# A minibinder interface with an *Acidithiobacillus ferrooxidans* glycosyltransferase

Target glycosyltransferase, possibly a single domain: MTASIIVPCHNESGSLQTLYTRVRAVMDEAGEPWEMICVNDGSGDDTLLQLIALHHQDRRVRVIDLSRNFGKEAALTAGLDAAQGEAAIPLD

Starting 82-residue minibinder: MVKRELVEVSDGVYKLTVSVSANGERRPIEFLIEVIRPGMRFIELSSESAEGISDELYDAALEAFEEFIESDEYREFMERYR

Here is the predicted structure of the unmutated complex.
């Protein structure tokens, strides 16, 4: 496993599928192993459910749930700390 | 209706089982919740428990999961690992 894509998510239910599709296309074309660590940062909409659905669809998507909204930088840090890849790529 | 059970299966790792029904079938669907550190946990849907389920059973499992994350039980769980 060589690349970890870190995605902070707060109230992103409308955009997650599109983002996932783009990440998959780029990373699969690059041909290296990858994971996508999505960090649910205390969302009030169905973001966490959408993340679980993506995880079910593709096990390379991993889901971290935070106890409350800590803010984007803290969510990125949580994902970076959990990353198992040799390179970590935060997405904003 | 009590459809769910949350059990610690090893230190900091919990299994949430939701018993769901659709189209005359009933399945136990399992989620794993791994506490990484205070305030932070991985959540996984067990692919084995969800193998071959219909879209309707999957939707029921997600609804049950949503009820859990909005419940006092999950809130108390999060407070324990705050």
């Amino acid at each position: 496993m060589t690349a970890s894509i870190i995605v902070p998510c707060h109230n992103e239910s409308g955009s997650l599928q599109t983002l996932y599709t783009r990440v998959r296309a780029v990373m699969d074309e690059a041909g290296e192993p990858w994971e996508m660590i999505c960090v649910n940062d205390g969302s009030g909409d169905d973001t966490l459910l959408q993340l679980i659905a993506l995880h079910h669809q593709d096990r390379r998507v991993r889901v971290i749930d935070l106890s409350r909204n800590f803010g984007k930088e803290a969510a990125l840090t949580a994902g970076l700390d959990a990353a198992q890849g040799e390179a970590a790529i935060p997405l904003d | 209706m009590v459809k769910r059970e949350l059990v610690e299966v090893s230190d900091g790792v919990y299994k949430l089982t939701v018993s769901v029904s659709a189209n005359g079938e009933r399945r136990p669907i399992e989620f794993l919740i791994e506490v990484i550190r205070p305030g932070m946990r991985f959540i996984e849907l067990s692919s084995e428990s969800a193998e071959g389920i219909s879209d309707e059973l999957y939707d029921a499992a997600l609804e049950a999961f949503e009820e859990f994350i909005e419940s006092d039980e999950y809130r108390e769980f999060m407070e324990r690992y705050r």

The site comprised a target strand, R62 to L66, flanked by helical surfaces at L48 to H56 and A78 to A82. The binder's fourth strand paired with this strand, while its first helix lay against target L48, L49, I52 and H56. All structures and binding effects described here, however plausible, were computed rather than measured.

Each variant was compared with the parent, the best design up to that point. Residues are the binder's unless assigned to the target.

## The paired strand and its surroundings

The first variant combined V2A, away from the interface, with R41I and F42L. R41 had bonded to target D65 and S67, and F42 had rested against target R62, I64 and A82. It was a poorer predicted binder. I41 kept only backbone pairing and L42 made glancing contact; losing the salt bridge to target D65 without replacement may have contributed.

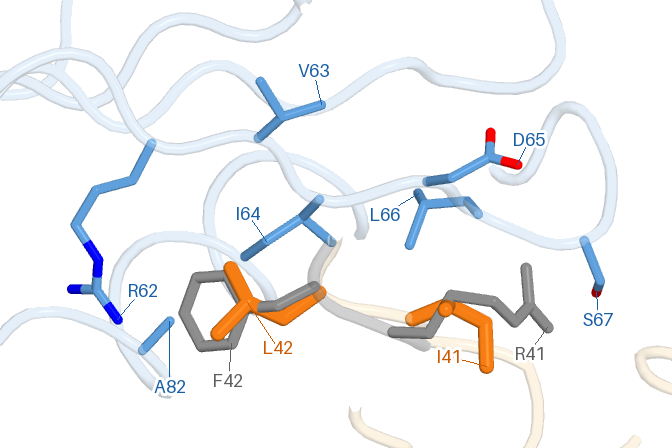
R41I and F42L beside target R62, I64, D65 and S67, with old side chains gray, new ones orange and target residues blue. Dashes in these pictures mark polar contacts in a single prediction; a bond that most other predictions lack is treated as absent in the text.

F42S and I43V came with F65Y. F42 had covered target I64, I43 target I52 and D65, and F65 target L48, L49 and I52. A far poorer predicted binder resulted. Y65 hydrogen-bonded to target D65, but S42 scarcely reached the target, suggesting that too much nonpolar packing was lost.

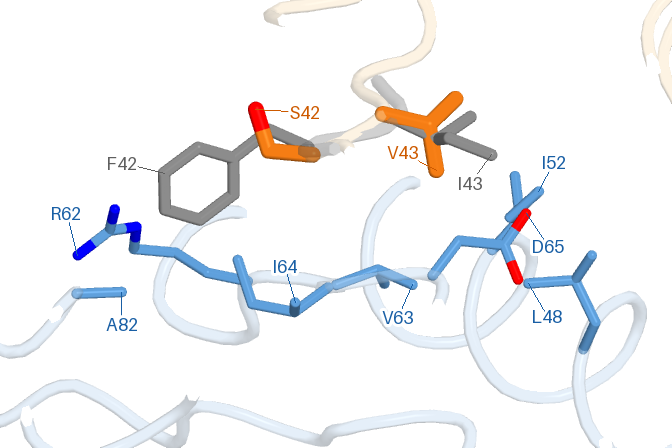
F42S and I43V with target I52, V63 and I64.

M40I, L45Y and Y58I replaced a methionine lying on target I64, L66 and A78 and both residues packed against target H56. This variant was a much poorer predicted binder. It could not be placed reliably on the target, so contacts offered no explanation.

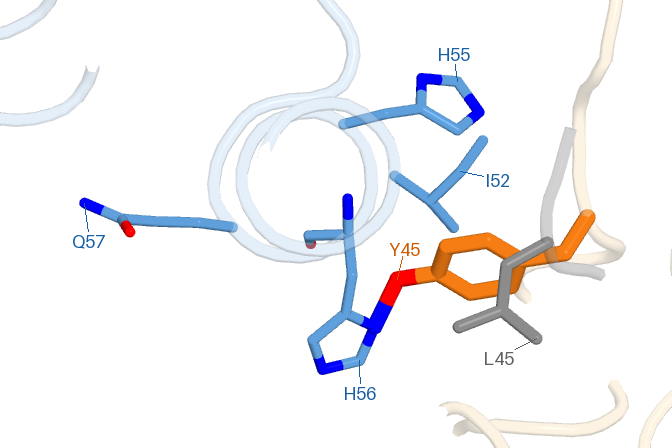
L45Y near target I52, H55 and H56.

R37E, E44Q and I69Y altered the partners of target D81, H55 and L48, respectively. Together they made a far poorer predicted binder. Although Y69 hydrogen-bonded to target D65, the salt bridge to target D81 vanished, and glutamate probably suited that acidic neighbor badly.

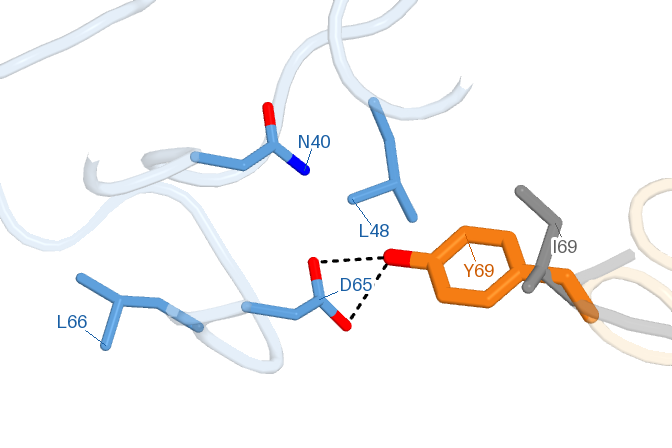
I69Y beside target L48 and D65.

## The helical face around target H56

Y58F removed the hydroxyl from a ring resting on target H56. The variant was a far better predicted binder and became the parent. F58 also reached target A53, while I43 met target L48 and L62 met target L49. A wholly nonpolar ring probably seated better on this helix.

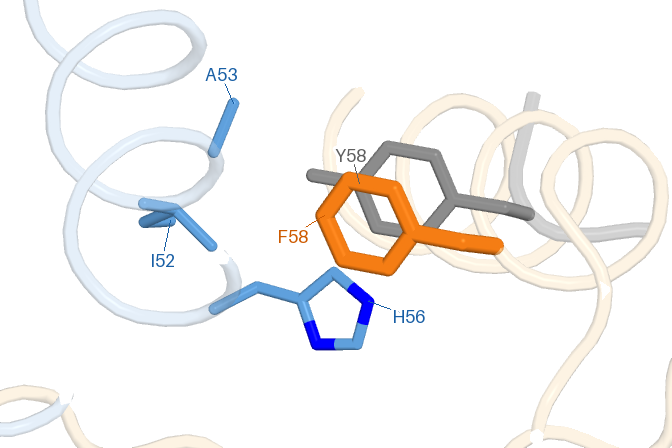
Y58F against target I52, A53 and H56.

## Around target I64 and D65

G39T, F42W and I43L changed residues touching, respectively, target S67, the patch around target I64, and target L48, I52 and D65. The combination was a poorer predicted binder. T39, W42 and L43 gained contacts with target F70, I37 and V63, respectively, so the decline had no obvious structural explanation.

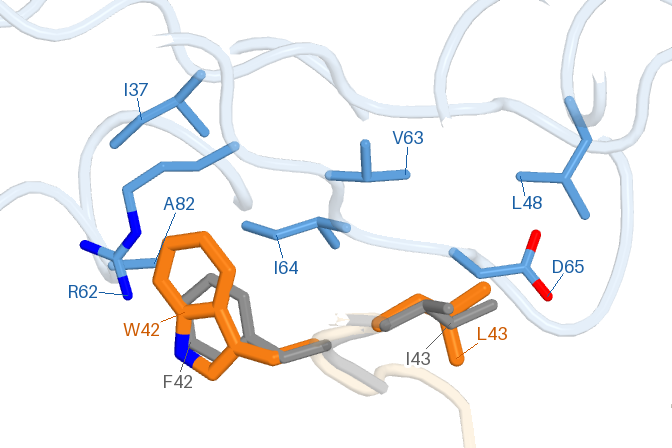
F42W and I43L with target I37, L48, V63 and I64.

F42W alone enlarged the ring over target R62, I64 and A82. Predicted binding was essentially unchanged. Reaching target I37 brought no net benefit, and the preceding decline therefore probably involved G39T or I43L.

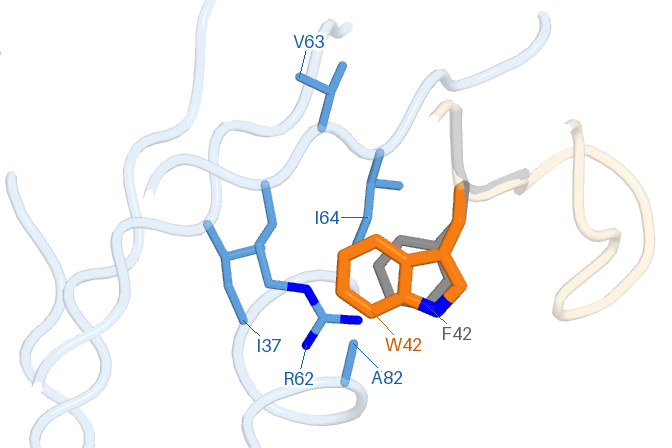
F42W among target I37, R62, I64 and A82.

The next variant carried R37D, M40W and S46E. R37 had paired with target D81, M40 had covered target I64, L66 and A78, and S46 had grazed target R59. It was a much poorer predicted binder. D37 lost the salt bridge and W40 left target I64, consistent with charge repulsion, excess bulk or both.

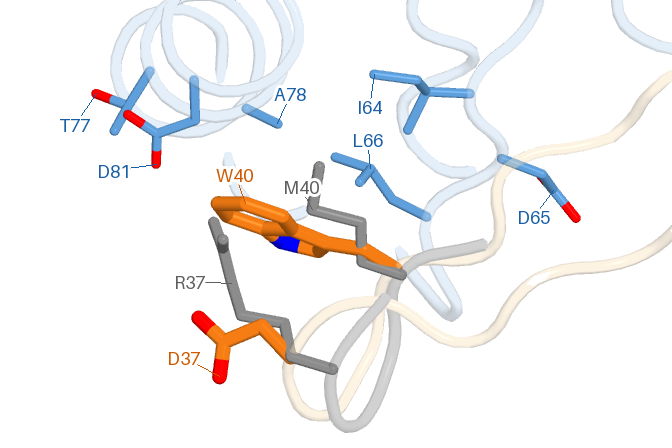
M40W and R37D near target I64, L66, A78 and D81.

I69W replaced a side chain that only brushed target L48, and gave an equivalent predicted binder. W69 packed against that leucine, but lost hydrogen bonds to target D65 and S67 may have offset the gain.

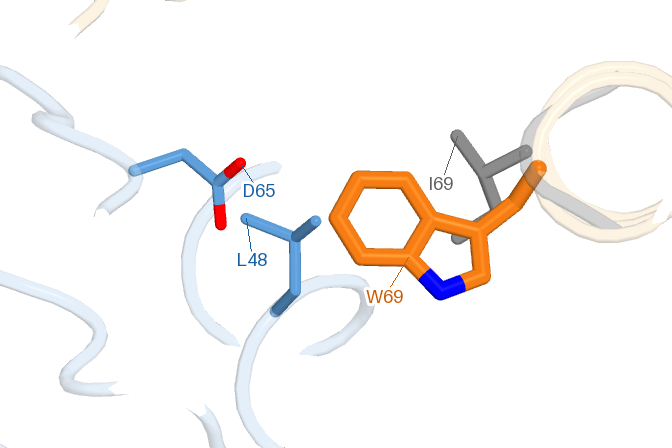
I69W beside target L48 and D65.

F42L, E66R and I69K were combined at positions facing target I64, L49 and L48, respectively. This was a better predicted binder, and all three were carried forward. L42 kept target I64, R66 kept target L49, and K69 took over the salt bridge to target D65 from R41. That pairing plausibly helped, although no substitution was isolated.

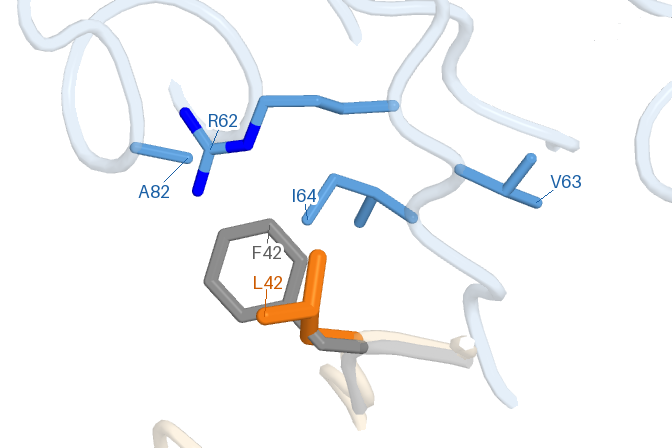
F42L with target R62, V63, I64 and A82.

## Around target I52 and the adjoining strand

F58W, F65Y and M78E changed the residues on target A53 and H56, on target I52, and on target S67. The predicted binder was neither better nor poorer. W58 added target I52 and Y65 added target L49, perhaps balancing the near loss of contact at E78.

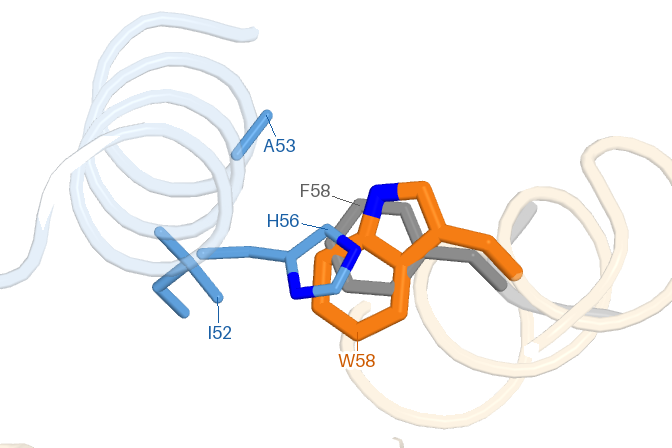
F58W against target I52, A53 and H56.

I43F introduced a ring where isoleucine had fitted against target I52, V63 and D65. On its own, it produced a far poorer predicted binder. Backbone pairing survived, but packing with target I52 and V63 did not, suggesting that the space could not accommodate a rigid ring.

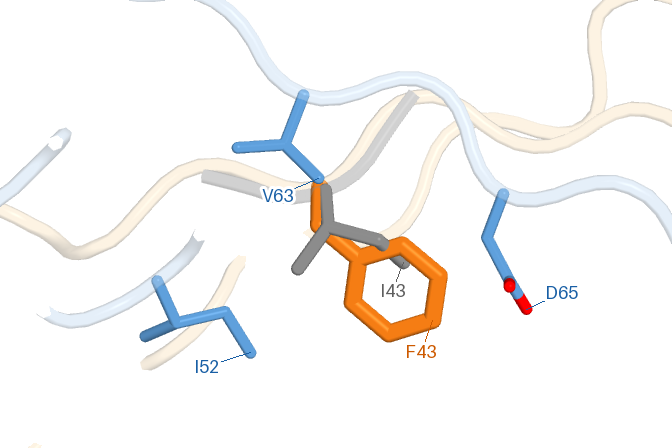
I43F with target I52, V63 and D65.

R41Q, K69Y and M78I replaced the backbone and ionic partners of target D65 and a residue touching target S67. The outcome was a comparable predicted binder. Hydrogen bonds from Q41, Y69 and Y74 to that aspartate may have compensated for the salt bridge, while I78 preserved the serine contact.

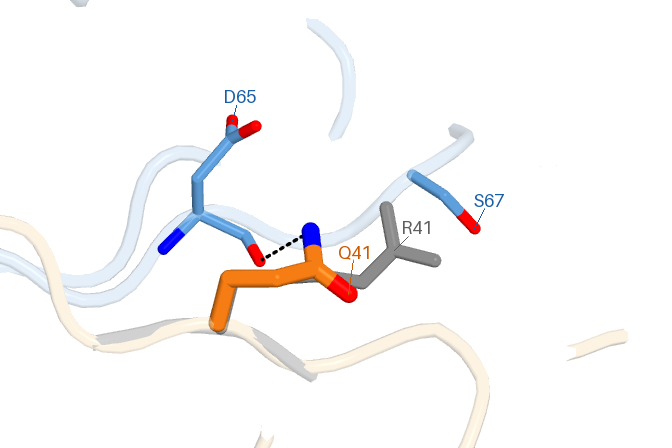
R41Q beside target D65 and S67.

## Along the strand, from target H56 to F70

M40F, L45N and F58H altered a contact with target I64 and both side chains on target H56. This variant was a far poorer predicted binder. F40 shifted from target I64 toward F70, N45 packed against target H55 instead, and H58 kept its contacts. Bulk at position 40 or added polarity near the helix could have been responsible.

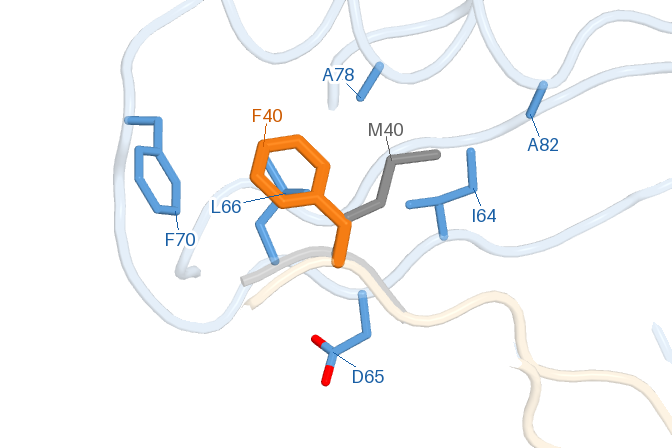
M40F among target I64, L66, F70 and A78.

L45A, L62H and K69L replaced the partners of target H56, I52 and D65, respectively. A much poorer predicted binder followed. A45 retained its contacts, H62 moved to target L49 and A53, and L69 met target L48. Because R41 restored the salt bridge, losing the nonpolar bulk of L45 and L62 seemed the likelier cause.

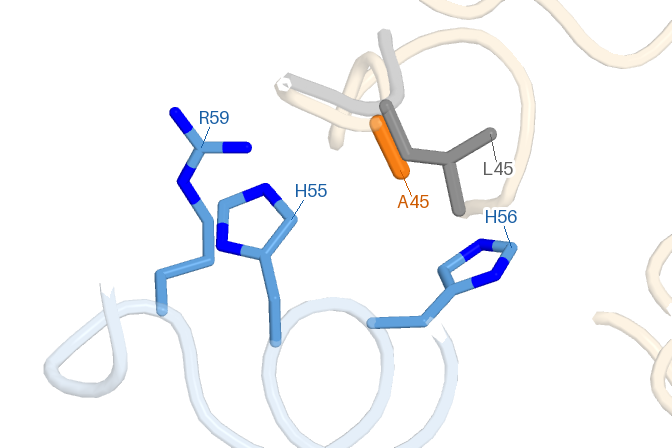
L45A near target H55, H56 and R59.

I43N, L45T and R66W affected side chains lying against target I52, H56 and L49, respectively. The result was a far poorer predicted binder. W66 stayed in contact, but N43 and T45 retained only backbone hydrogen bonds, implying that pairing needed support from nonpolar packing.

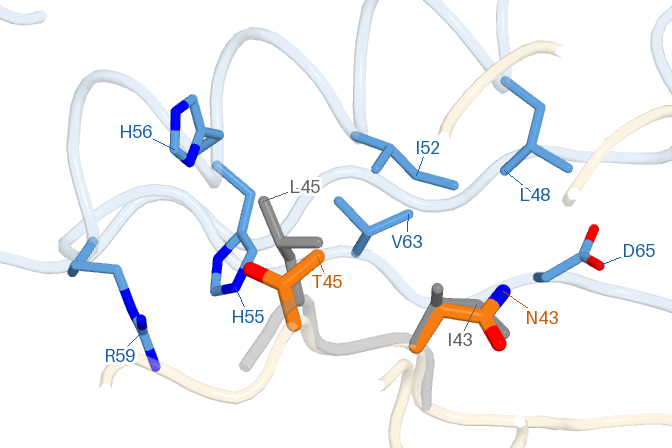
I43N and L45T with target I52, H56, V63 and D65.

R41I was tested alone, in a parent where R41 held target D65 only through its backbone. It was a similar predicted binder. I41 preserved that bond and packed against the aspartate; arginine was probably dispensable once K69 supplied the charge.

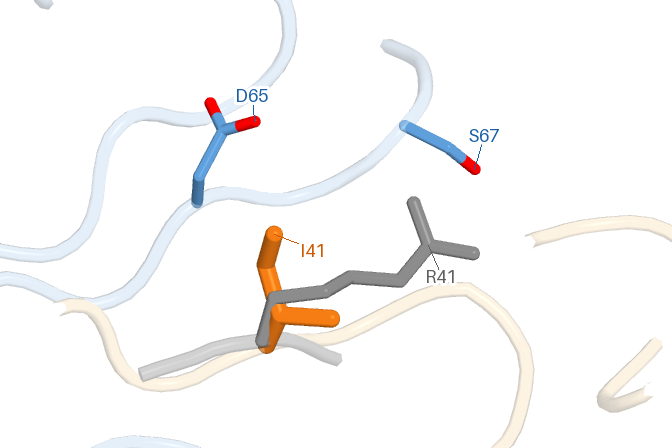
R41I beside target D65 and S67.

R41F, S46Y and L62Y changed residues that had paired with target D65, grazed target R59 and rested on target I52. They yielded a poorer predicted binder. F41 stayed paired and Y46 made no lasting contact. Y62 spread across target L48, L49 and I52, possibly crowding I43, which lost its hold on target I52.

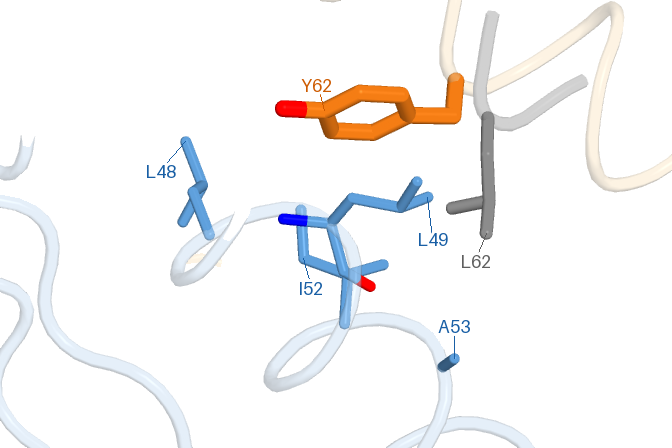
L62Y against target L48, L49, I52 and A53.

## The interface as a whole

The best design carried F42L, Y58F, E66R and I69K. It was a far better predicted binder than the starting design, with a confidently modelled interface.

Final sequence: MVKRELVEVSDGVYKLTVSVSANGERRPIEFLIEVIRPGMRLIELSSESAEGISDELFDAALEAFREFKESDEYREFMERYR

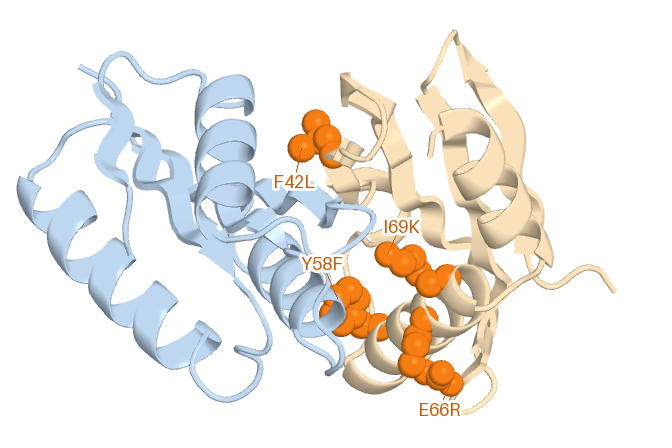
The final complex, with the target pale blue, the binder pale orange and substituted side chains as orange spheres.

The predictions favored a strand paired with target V63 and D65 and supported by medium-sized nonpolar side chains at M40, I43 and L45. Position 42 accepted leucine or an aromatic ring. Against the target helix they favored L62 and a nonpolar ring at position 58, where phenylalanine gave the clearest isolated gain. They also favored R37 opposite target D81, and a charged or hydrogen-bonding partner, such as K69, for target D65; with that supplied, position 41 was fairly permissive.

The clearest feature to avoid was phenylalanine at position 43. Acidic residues at 37, aromatic residues at 40, polar residues at 43, and replacements of L45 or L62 were also disfavored, although that evidence came only from combined substitutions.